# Designing a minibinder for Novosphingobium 8-oxo-dGTP diphosphatase

Target sequence: MKTPLSSCEAAEIRPPTVMVAAVSLLNAEGKVLLQQRPEADAHGGLWEFPGGKLESGESFEAALVREIAEELDLIVRPENLTPVTFATGAAGNAGRSITILLFCCRIWDGEPKPLAAAQLAWMEPAMIGTLAMPPLDYPLAERLSQILQSGFI

Starting binder: NRSEQQEELEAAIEEMTLEELIDALEELFEEYLGEDDEESLEGFRRMLSRKMEEHLQKEAIQAFLIMFNLLSPSTRKQALEMFIDYLENAMQ

Modelled complex:
């Protein structure tokens, strides 16, 4: 009767968590790059910080280097990425948590191109929150603006 | 492999009490922040007790500890400094 049930035990102890890396690219004029999702996509038309989900075995920095190249045709080095703030909340589906870690970056090679987004915009930090954004991007934008205003990064 | 190790770490972190989470953070502060960590740790504990409900403190620390292990080693000190700042200026 008491045959091993080890396969069942593993399934119950692992709630899903989604880790997302995002970046605030800050240019010489003090503006931050935002991208608008294509209308056909999930959350279509919303503005967001560039970035994406970590892949298996990937660090936050590696994910950003990869995503920035894929989305914007830019080259960033990991040593130029500085963590700024994060936000966590429900992922919308089936009770999964999502955490977005926002970095700041002032140094890159290339010129940004909207390779995946409908368009790009350089925004004054204080104006980012006026964009229509996914829920977790708003606290990121608010804290970023405060930090940049104080001059700490 | 590393994906399975990360999942095991997340599960362990989710089972920790708030006191165990704070102890884990204090160990990281000692490792990465140097000789002035005793004063920083004391201020950190006071800040947690006054600014956030116990449930929200637990969720924030859990999220941070999971993130911390996904950062490159060279970024970890800056991430701890970021987390102190996060707690001081928690959203809303």
């Amino acid at each position: 009767m008491k045959t091993p049930l080890s396969s069942c035990e593993a399934a119950e102890i692992r709630p899903p968590t989604v880790m997302v890396a995002a970046v605030s690219l800050l240019n010489a004029e003090g503006k931050v790059l935002l991208q608008q999702r294509p209308e056909a996509d999930a959350h279509g038309g919303l503005w967001e910080f560039p970035g994406g989900k970590l892949e298996s075995g990937e660090s936050f920095e590696a994910a950003l280097v990869r995503e920035i190249a894929e989305e914007l045709d830019l080259i960033v080095r990991p040593e130029n990425l500085t963590p700024v703030t994060f936000a966590t909340g429900a992922a919308g589906n089936a009770g999964r948590s999502i955490t977005i870690l926002l970095f700041c970056c002032r140094i890159w090679d290339g010129e940004p191109k909207p390779l995946a987004a409908a368009q790009l915009a350089w925004m004054e930090p204080a104006m980012i929150g006026t964009l229509a954004m996914p829920p977790l991007d708003y606290p990121l934008a608010e804290r970023l603006s405060q930090i940049l205003q104080s001059g700490f990064i | 492999n590393r994906s399975e190790q990360q999942e095991e770490l997340e599960a362990a972190i989710e089972e920790m009490t708030l006191e165990e989470l704070i102890d884990a953070l204090e160990e990281l502060f000692e490792e990465y922040l140097g000789e002035d960590d005793e004063e920083s740790l004391e201020g950190f504990r006071r800040m947690l007790s006054r600014k956030m409900e116990e449930h929200l403190q637990k969720e924030a620390i859990q999220a941070f500890l999971i993130m911390f292990n996904l950062l490159s080693p060279s970024t970890r000190k800056q991430a701890l400094e970021m987390f102190i700042d996060y707690l001081e200026n928690a959203m809303q």

All structures and outcomes here are computed rather than measured, with each effect inferred by comparing predicted interfaces.

## 1. Mutant F29Y+N69L

Problem: Binder residues Phe29 (helix 2) and Asn69 (helix 4) make no lasting contact with the target. What does F29Y+N69L do?

Solution: The mutant is a better predicted binder and becomes the parent sequence. Neither new residue engages the target steadily, so contacts do not explain the gain. Leucine favors helices more than asparagine does, which might steady helix 4.

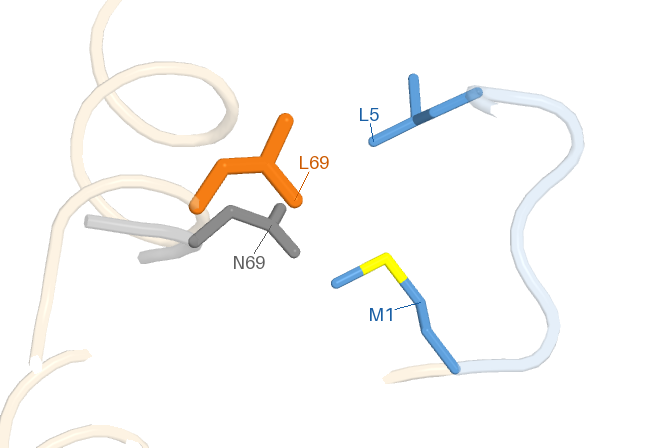
N69L is shown with target Met1 and Leu5, with the old side chain gray, the new one orange and target residues blue. Only one of the repeated predictions is pictured each time, with dashes for its possible hydrogen bonds; the description keeps to bonds found in a majority of the models.

## 2. Mutant S3A+E10D+F83I

Problem: In binder helix 1, Ser3 hydrogen-bonds to target Ser56 and Glu10 grazes target Pro16. In helix 5, Phe83 packs against target Phe86. How does S3A+E10D+F83I fare?

Solution: It is predicted to bind far more weakly. Ala3 loses the hydrogen bond, while Asp10 brushes target Pro16 and Thr17. Ile83 still meets target Phe86, now joined by binder Ala60. The missing hydroxyl or aromatic ring could be responsible.

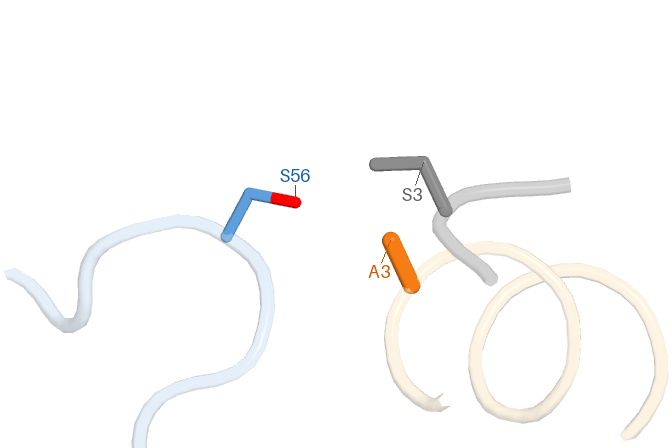
S3A is shown with target Ser56.

## 3. Mutant L70Y+A79D

Problem: Binder Leu70 (helix 4) packs against target Met19, Leu54 and Phe60, and forms a backbone hydrogen bond with the last. Binder Ala79 (helix 5) just reaches target Pro83. What follows from L70Y+A79D?

Solution: The mutant underperforms badly in silico. Its placement on the target is too uncertain to assign contacts. Tyrosine may be too bulky, or aspartate may bring charge too near a nonpolar surface.

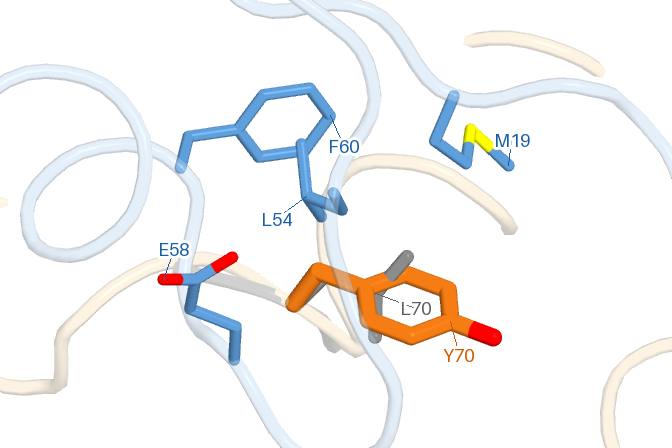
L70Y is shown with target Met19, Leu54, Glu58 and Phe60.

## 4. Mutant Q78H+F83I

Problem: On binder helix 5, Gln78 rests on target Pro83 and Phe83 on target Phe86. What is the effect of Q78H+F83I?

Solution: A poorer predicted binder results. Both contacts persist, and binder Ala60 again meets target Phe86. F83I has now appeared in two poorer mutants, hinting that isoleucine fits less well than an aromatic ring, though the edit is never tested alone.

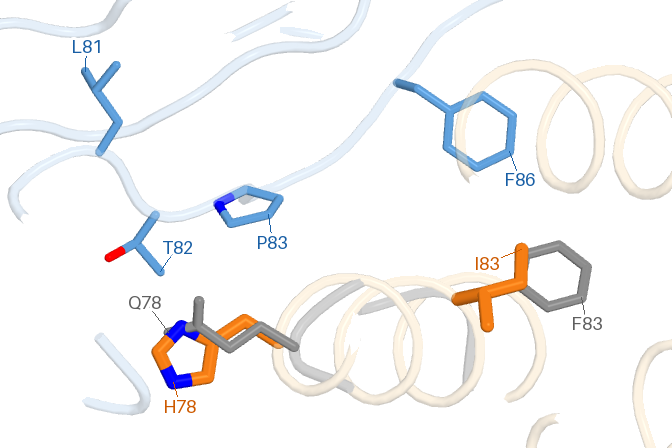
Q78H and F83I are shown with target Leu81, Thr82, Pro83 and Phe86.

## 5. Mutant E27R+A79V

Problem: Binder Glu27 (helix 2) has no regular target partner, and Ala79 lightly touches target Pro83. How does E27R+A79V compare with the parent sequence?

Solution: Predicted binding is much weaker. Arg27 has no partner either. Val79 packs on target Pro83, but binder Met67 loses target Thr99 and binder Leu71 loses target Phe103. As with aspartate, anything larger than alanine here may crowd the interface.

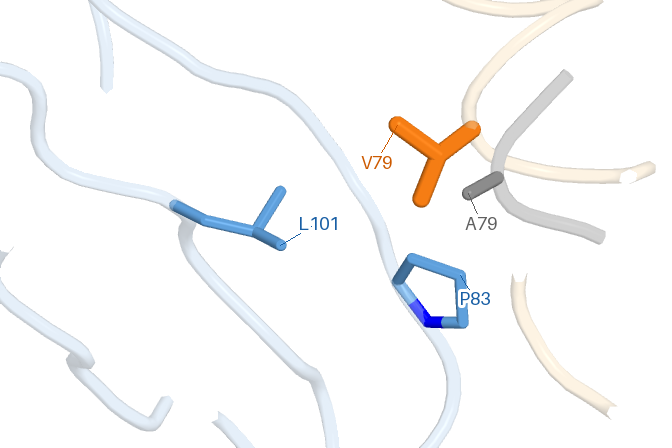
A79V is shown with target Pro83 and Leu101.

## 6. Mutant Q6E+G43R+Q78K

Problem: Binder Gln6 (helix 1) skims target Gly57, Gly43 (helix 3) has no stable contact, and Gln78 lies against target Pro83. What does Q6E+G43R+Q78K bring?

Solution: Predicted binding is about unchanged. Glu6 and Arg43 hold no contacts, while binder Glu10 settles onto target Pro16. Lys78 keeps target Pro83, plausibly because its hydrocarbon stem packs much as glutamine's does.

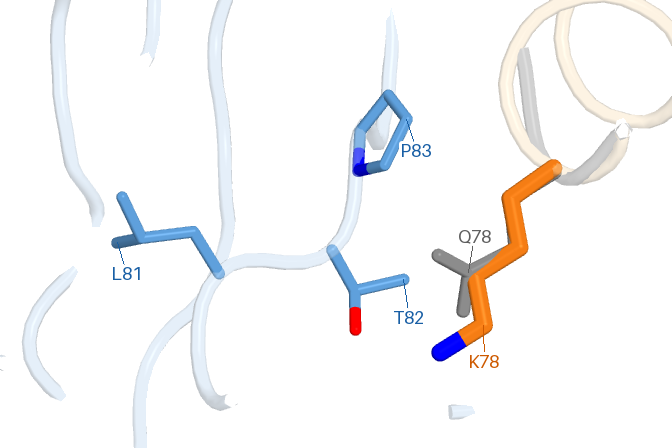
Q78K is shown with target Leu81, Thr82 and Pro83.

## 7. Mutant E31D+D85E+A90I

Problem: In binder helix 5, Asp85 forms a salt bridge with target Arg143, which Ala90 also brushes. Binder Glu31 (helix 2) lacks a partner. Where does E31D+D85E+A90I lead?

Solution: The mutant matches the parent sequence in silico. Glu85 keeps the bridge and reaches target Phe152, while Asp31 and Ile90 make no steady contact. Binder Glu14, Ala60 and Ala63 also gain contacts, with the target's Thr17 backbone, Phe86 and Thr99 respectively. Either acid seems to suit the arginine, and extra contacts need not help.

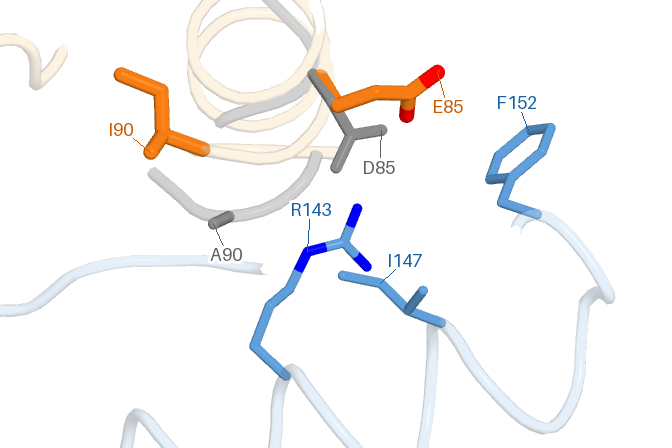
D85E and A90I are shown with target Arg143, Ile147 and Phe152.

## 8. Mutant E15W+M67K+M82I

Problem: Binder Met67 (helix 4) covers target Phe60, Phe86, Thr99 and Leu101. Binder Met82 (helix 5) spans target Pro83, Val84, Thr85, Phe86 and Leu101, while Glu15 (helix 1) has no steady partner. What happens with E15W+M67K+M82I?

Solution: This is a much poorer predicted binder, and no reliable binding arrangement emerges. Lysine would bury a charge in a largely hydrophobic patch, and branched isoleucine may lack methionine's reach and flexibility. The edits' separate effects are unknown.

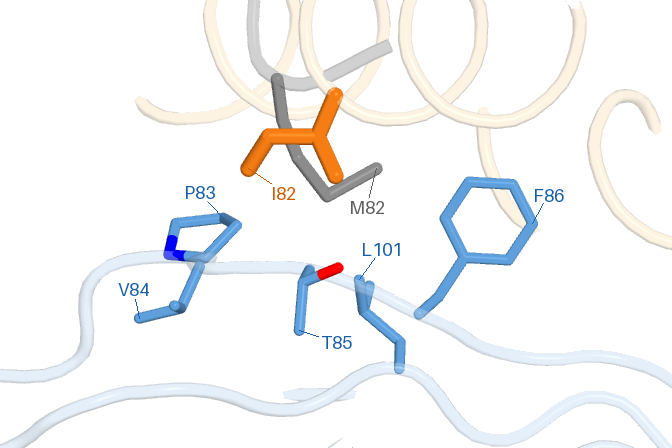
M82I is shown with target Pro83, Val84, Thr85, Phe86 and Leu101.

## 9. Mutant E31Q+Q78L

Problem: Binder Glu31 makes no lasting target contact, and Gln78 packs on target Pro83. How does E31Q+Q78L perform?

Solution: It leaves predicted binding essentially level. Gln31 remains unengaged and Leu78 keeps the proline contact, suggesting that this spot accepts both polar and nonpolar side chains.

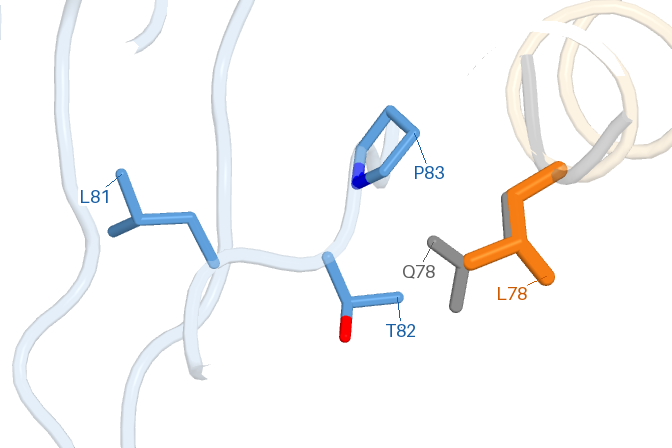
Q78L is shown with target Leu81, Thr82 and Pro83.

## 10. Mutant E10L+L70N+N89Q

Problem: Binder Glu10 grazes target Pro16, Leu70 sits against target Met19, Leu54 and Phe60, and Asn89 (helix 5) leans on target Arg143. What comes of E10L+L70N+N89Q?

Solution: The mutant is predicted to bind more weakly. Asn70 retains target Leu54, Phe60 and the backbone hydrogen bond, but loses Met19. Gln89 keeps its partner, whereas Leu10 has none and binder Ser3 loses its bond to target Ser56. Together with the tyrosine result, this suggests that position 70 prefers a medium-sized aliphatic side chain.

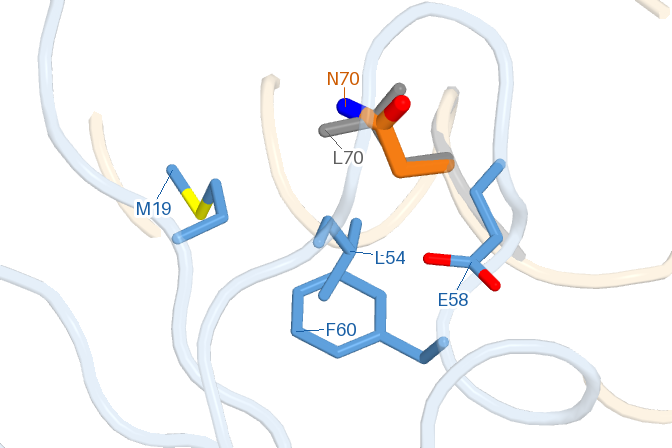
L70N is shown with target Met19, Leu54, Glu58 and Phe60.

## 11. Mutant Q78H+M82F

Problem: Binder Gln78 touches target Pro83, and Met82 lies along the target strand from Pro83 to Phe86 and against Leu101. What does Q78H+M82F do?

Solution: In silico, it underperforms by a wide margin. His78 adds target Thr82 and a hydrogen bond to the Pro83 backbone, while binder Phe82 loses target Val84. A rigid ring, like isoleucine, may follow the strand less well than methionine. However, Q78H has also now appeared in two poorer mutants.

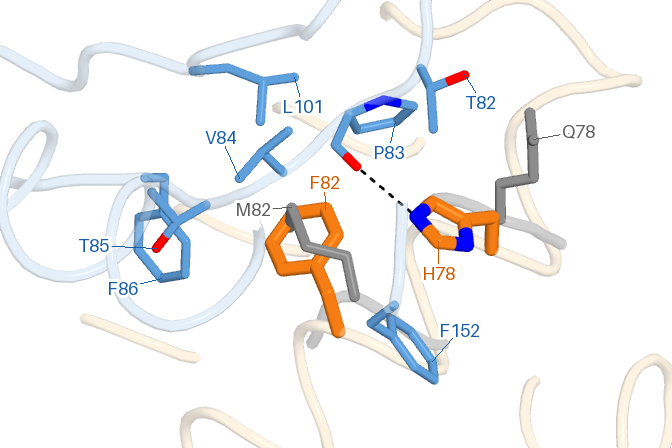
M82F and Q78H are shown with target Thr82 through Phe86, Leu101 and Phe152.

## 12. Mutant E10L+F68M+Y86F

Problem: Binder Tyr86 (helix 5) packs against target Phe86, Glu10 just reaches target Pro16, and Phe68 (helix 4) has no regular contact. How does E10L+F68M+Y86F fare?

Solution: The prediction hardly moves. Leu10 and Met68 hold no contacts, and the binder's new Phe86 still meets the target's Phe86. The tyrosine hydroxyl appears dispensable.

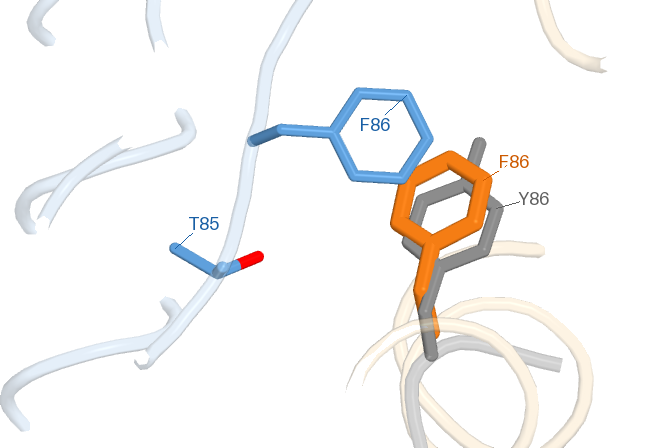
Y86F is shown with target Thr85 and Phe86.

## 13. Mutant M16G+Q78K

Problem: Binder Met16, in a loop, has no stable target partner, and Gln78 rests on target Pro83. What is the result of M16G+Q78K?

Solution: The mutant is on a par with the parent sequence in silico. Gly16 stays unengaged and Lys78 keeps the proline. Binder Ser3 loses its hydrogen bond to target Ser56, so that bond seems inessential, which makes it a less likely cause of the drop in mutant 2.

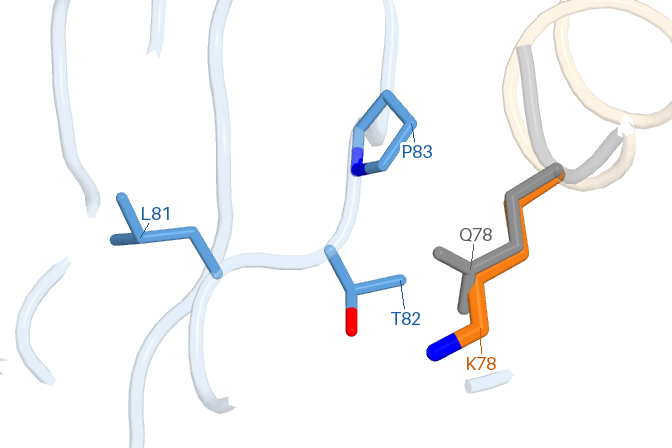
Q78K is shown with target Leu81, Thr82 and Pro83.

## 14. Mutant K51A+M52I+Q78K

Problem: Binder Lys51 and Met52 (helix 3) make no lasting target contact, while Gln78 packs on target Pro83. What follows from K51A+M52I+Q78K?

Solution: It outperforms in silico and becomes the parent sequence. Ala51 and Ile52 form no steady contacts and Lys78 keeps the same partner, leaving the gain unexplained by these contacts. Two earlier mutants with Q78K were level, so the helix 3 edits may help indirectly, perhaps through the binder's fold.

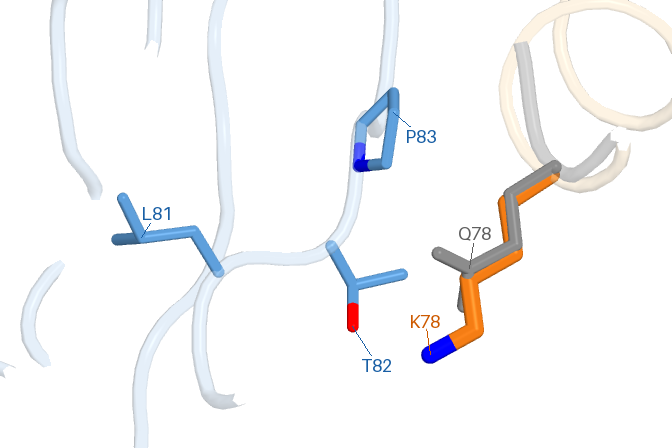
Q78K is shown with target Leu81, Thr82 and Pro83.

## 15. Mutant L71A+S72V

Problem: In the binder loop between helices 4 and 5, Leu71 packs against target Phe60, Leu101 and Phe103. Binder Ser72 hydrogen-bonds to target Glu61 through both backbone and side chain. What does L71A+S72V do?

Solution: The mutant is predicted to bind much more weakly. Ala71 loses its partners, and Val72 only brushes target Ser59 and Glu61. Binder Thr75 now packs on Glu61, but binder Met67 loses target Thr99, and binder Leu70 loses target Leu54 and its backbone bond to Phe60. Removing a hydrophobic anchor and a hydroxyl together probably loosens the whole region.

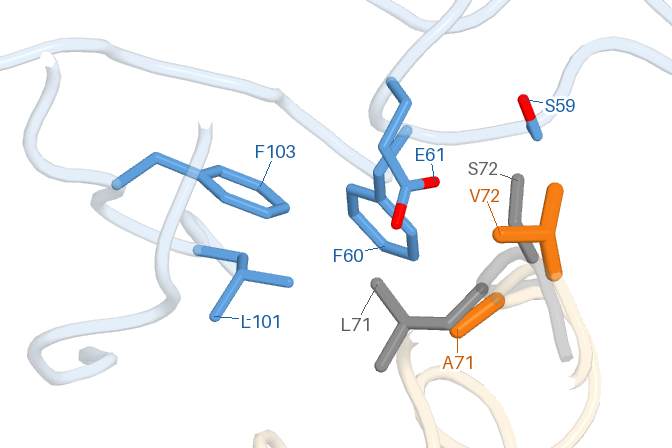
L71A and S72V are shown with target Ser59, Phe60, Glu61, Leu101 and Phe103.

## What the target wants

The best design is mutant 14, a better predicted binder than the start, carrying F29Y+K51A+M52I+N69L+Q78K.

Final binder: NRSEQQEELEAAIEEMTLEELIDALEELYEEYLGEDDEESLEGFRRMLSRAIEEHLQKEAIQAFLIMFLLLSPSTRKKALEMFIDYLENAMQ

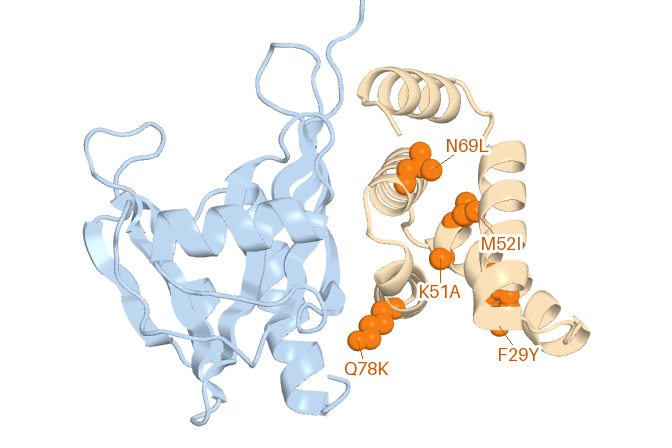
The final complex is shown with the target pale blue, the binder pale orange and side chains that differ from the start as orange spheres.

Because edits always come in groups, preferences at single positions are inferences. The predictions favor a hydrophobic center, with binder Met67, Leu70, Leu71 and Met82 covering target Leu54, Phe60, Leu101, Phe103 and the strand from Pro83 to Phe86. They also favor small Ala79, and aromatic rings at binder positions 83 and 86 against target Phe86.

Around this center, the favored designs keep binder Ser72 and Thr75 hydrogen-bonded to target Glu61, and an acid at binder position 85 facing target Arg143. Position 78 accepts glutamine, lysine or leucine, while histidine is doubtful.

The predictions argue against burying charge at binder position 67, enlarging 79, putting bulky or polar residues at 70, placing branched or aromatic ones at 82, and stripping the loop of Leu71 and Ser72. Both predicted gains leave these anchors intact and include edits with no steady target contact.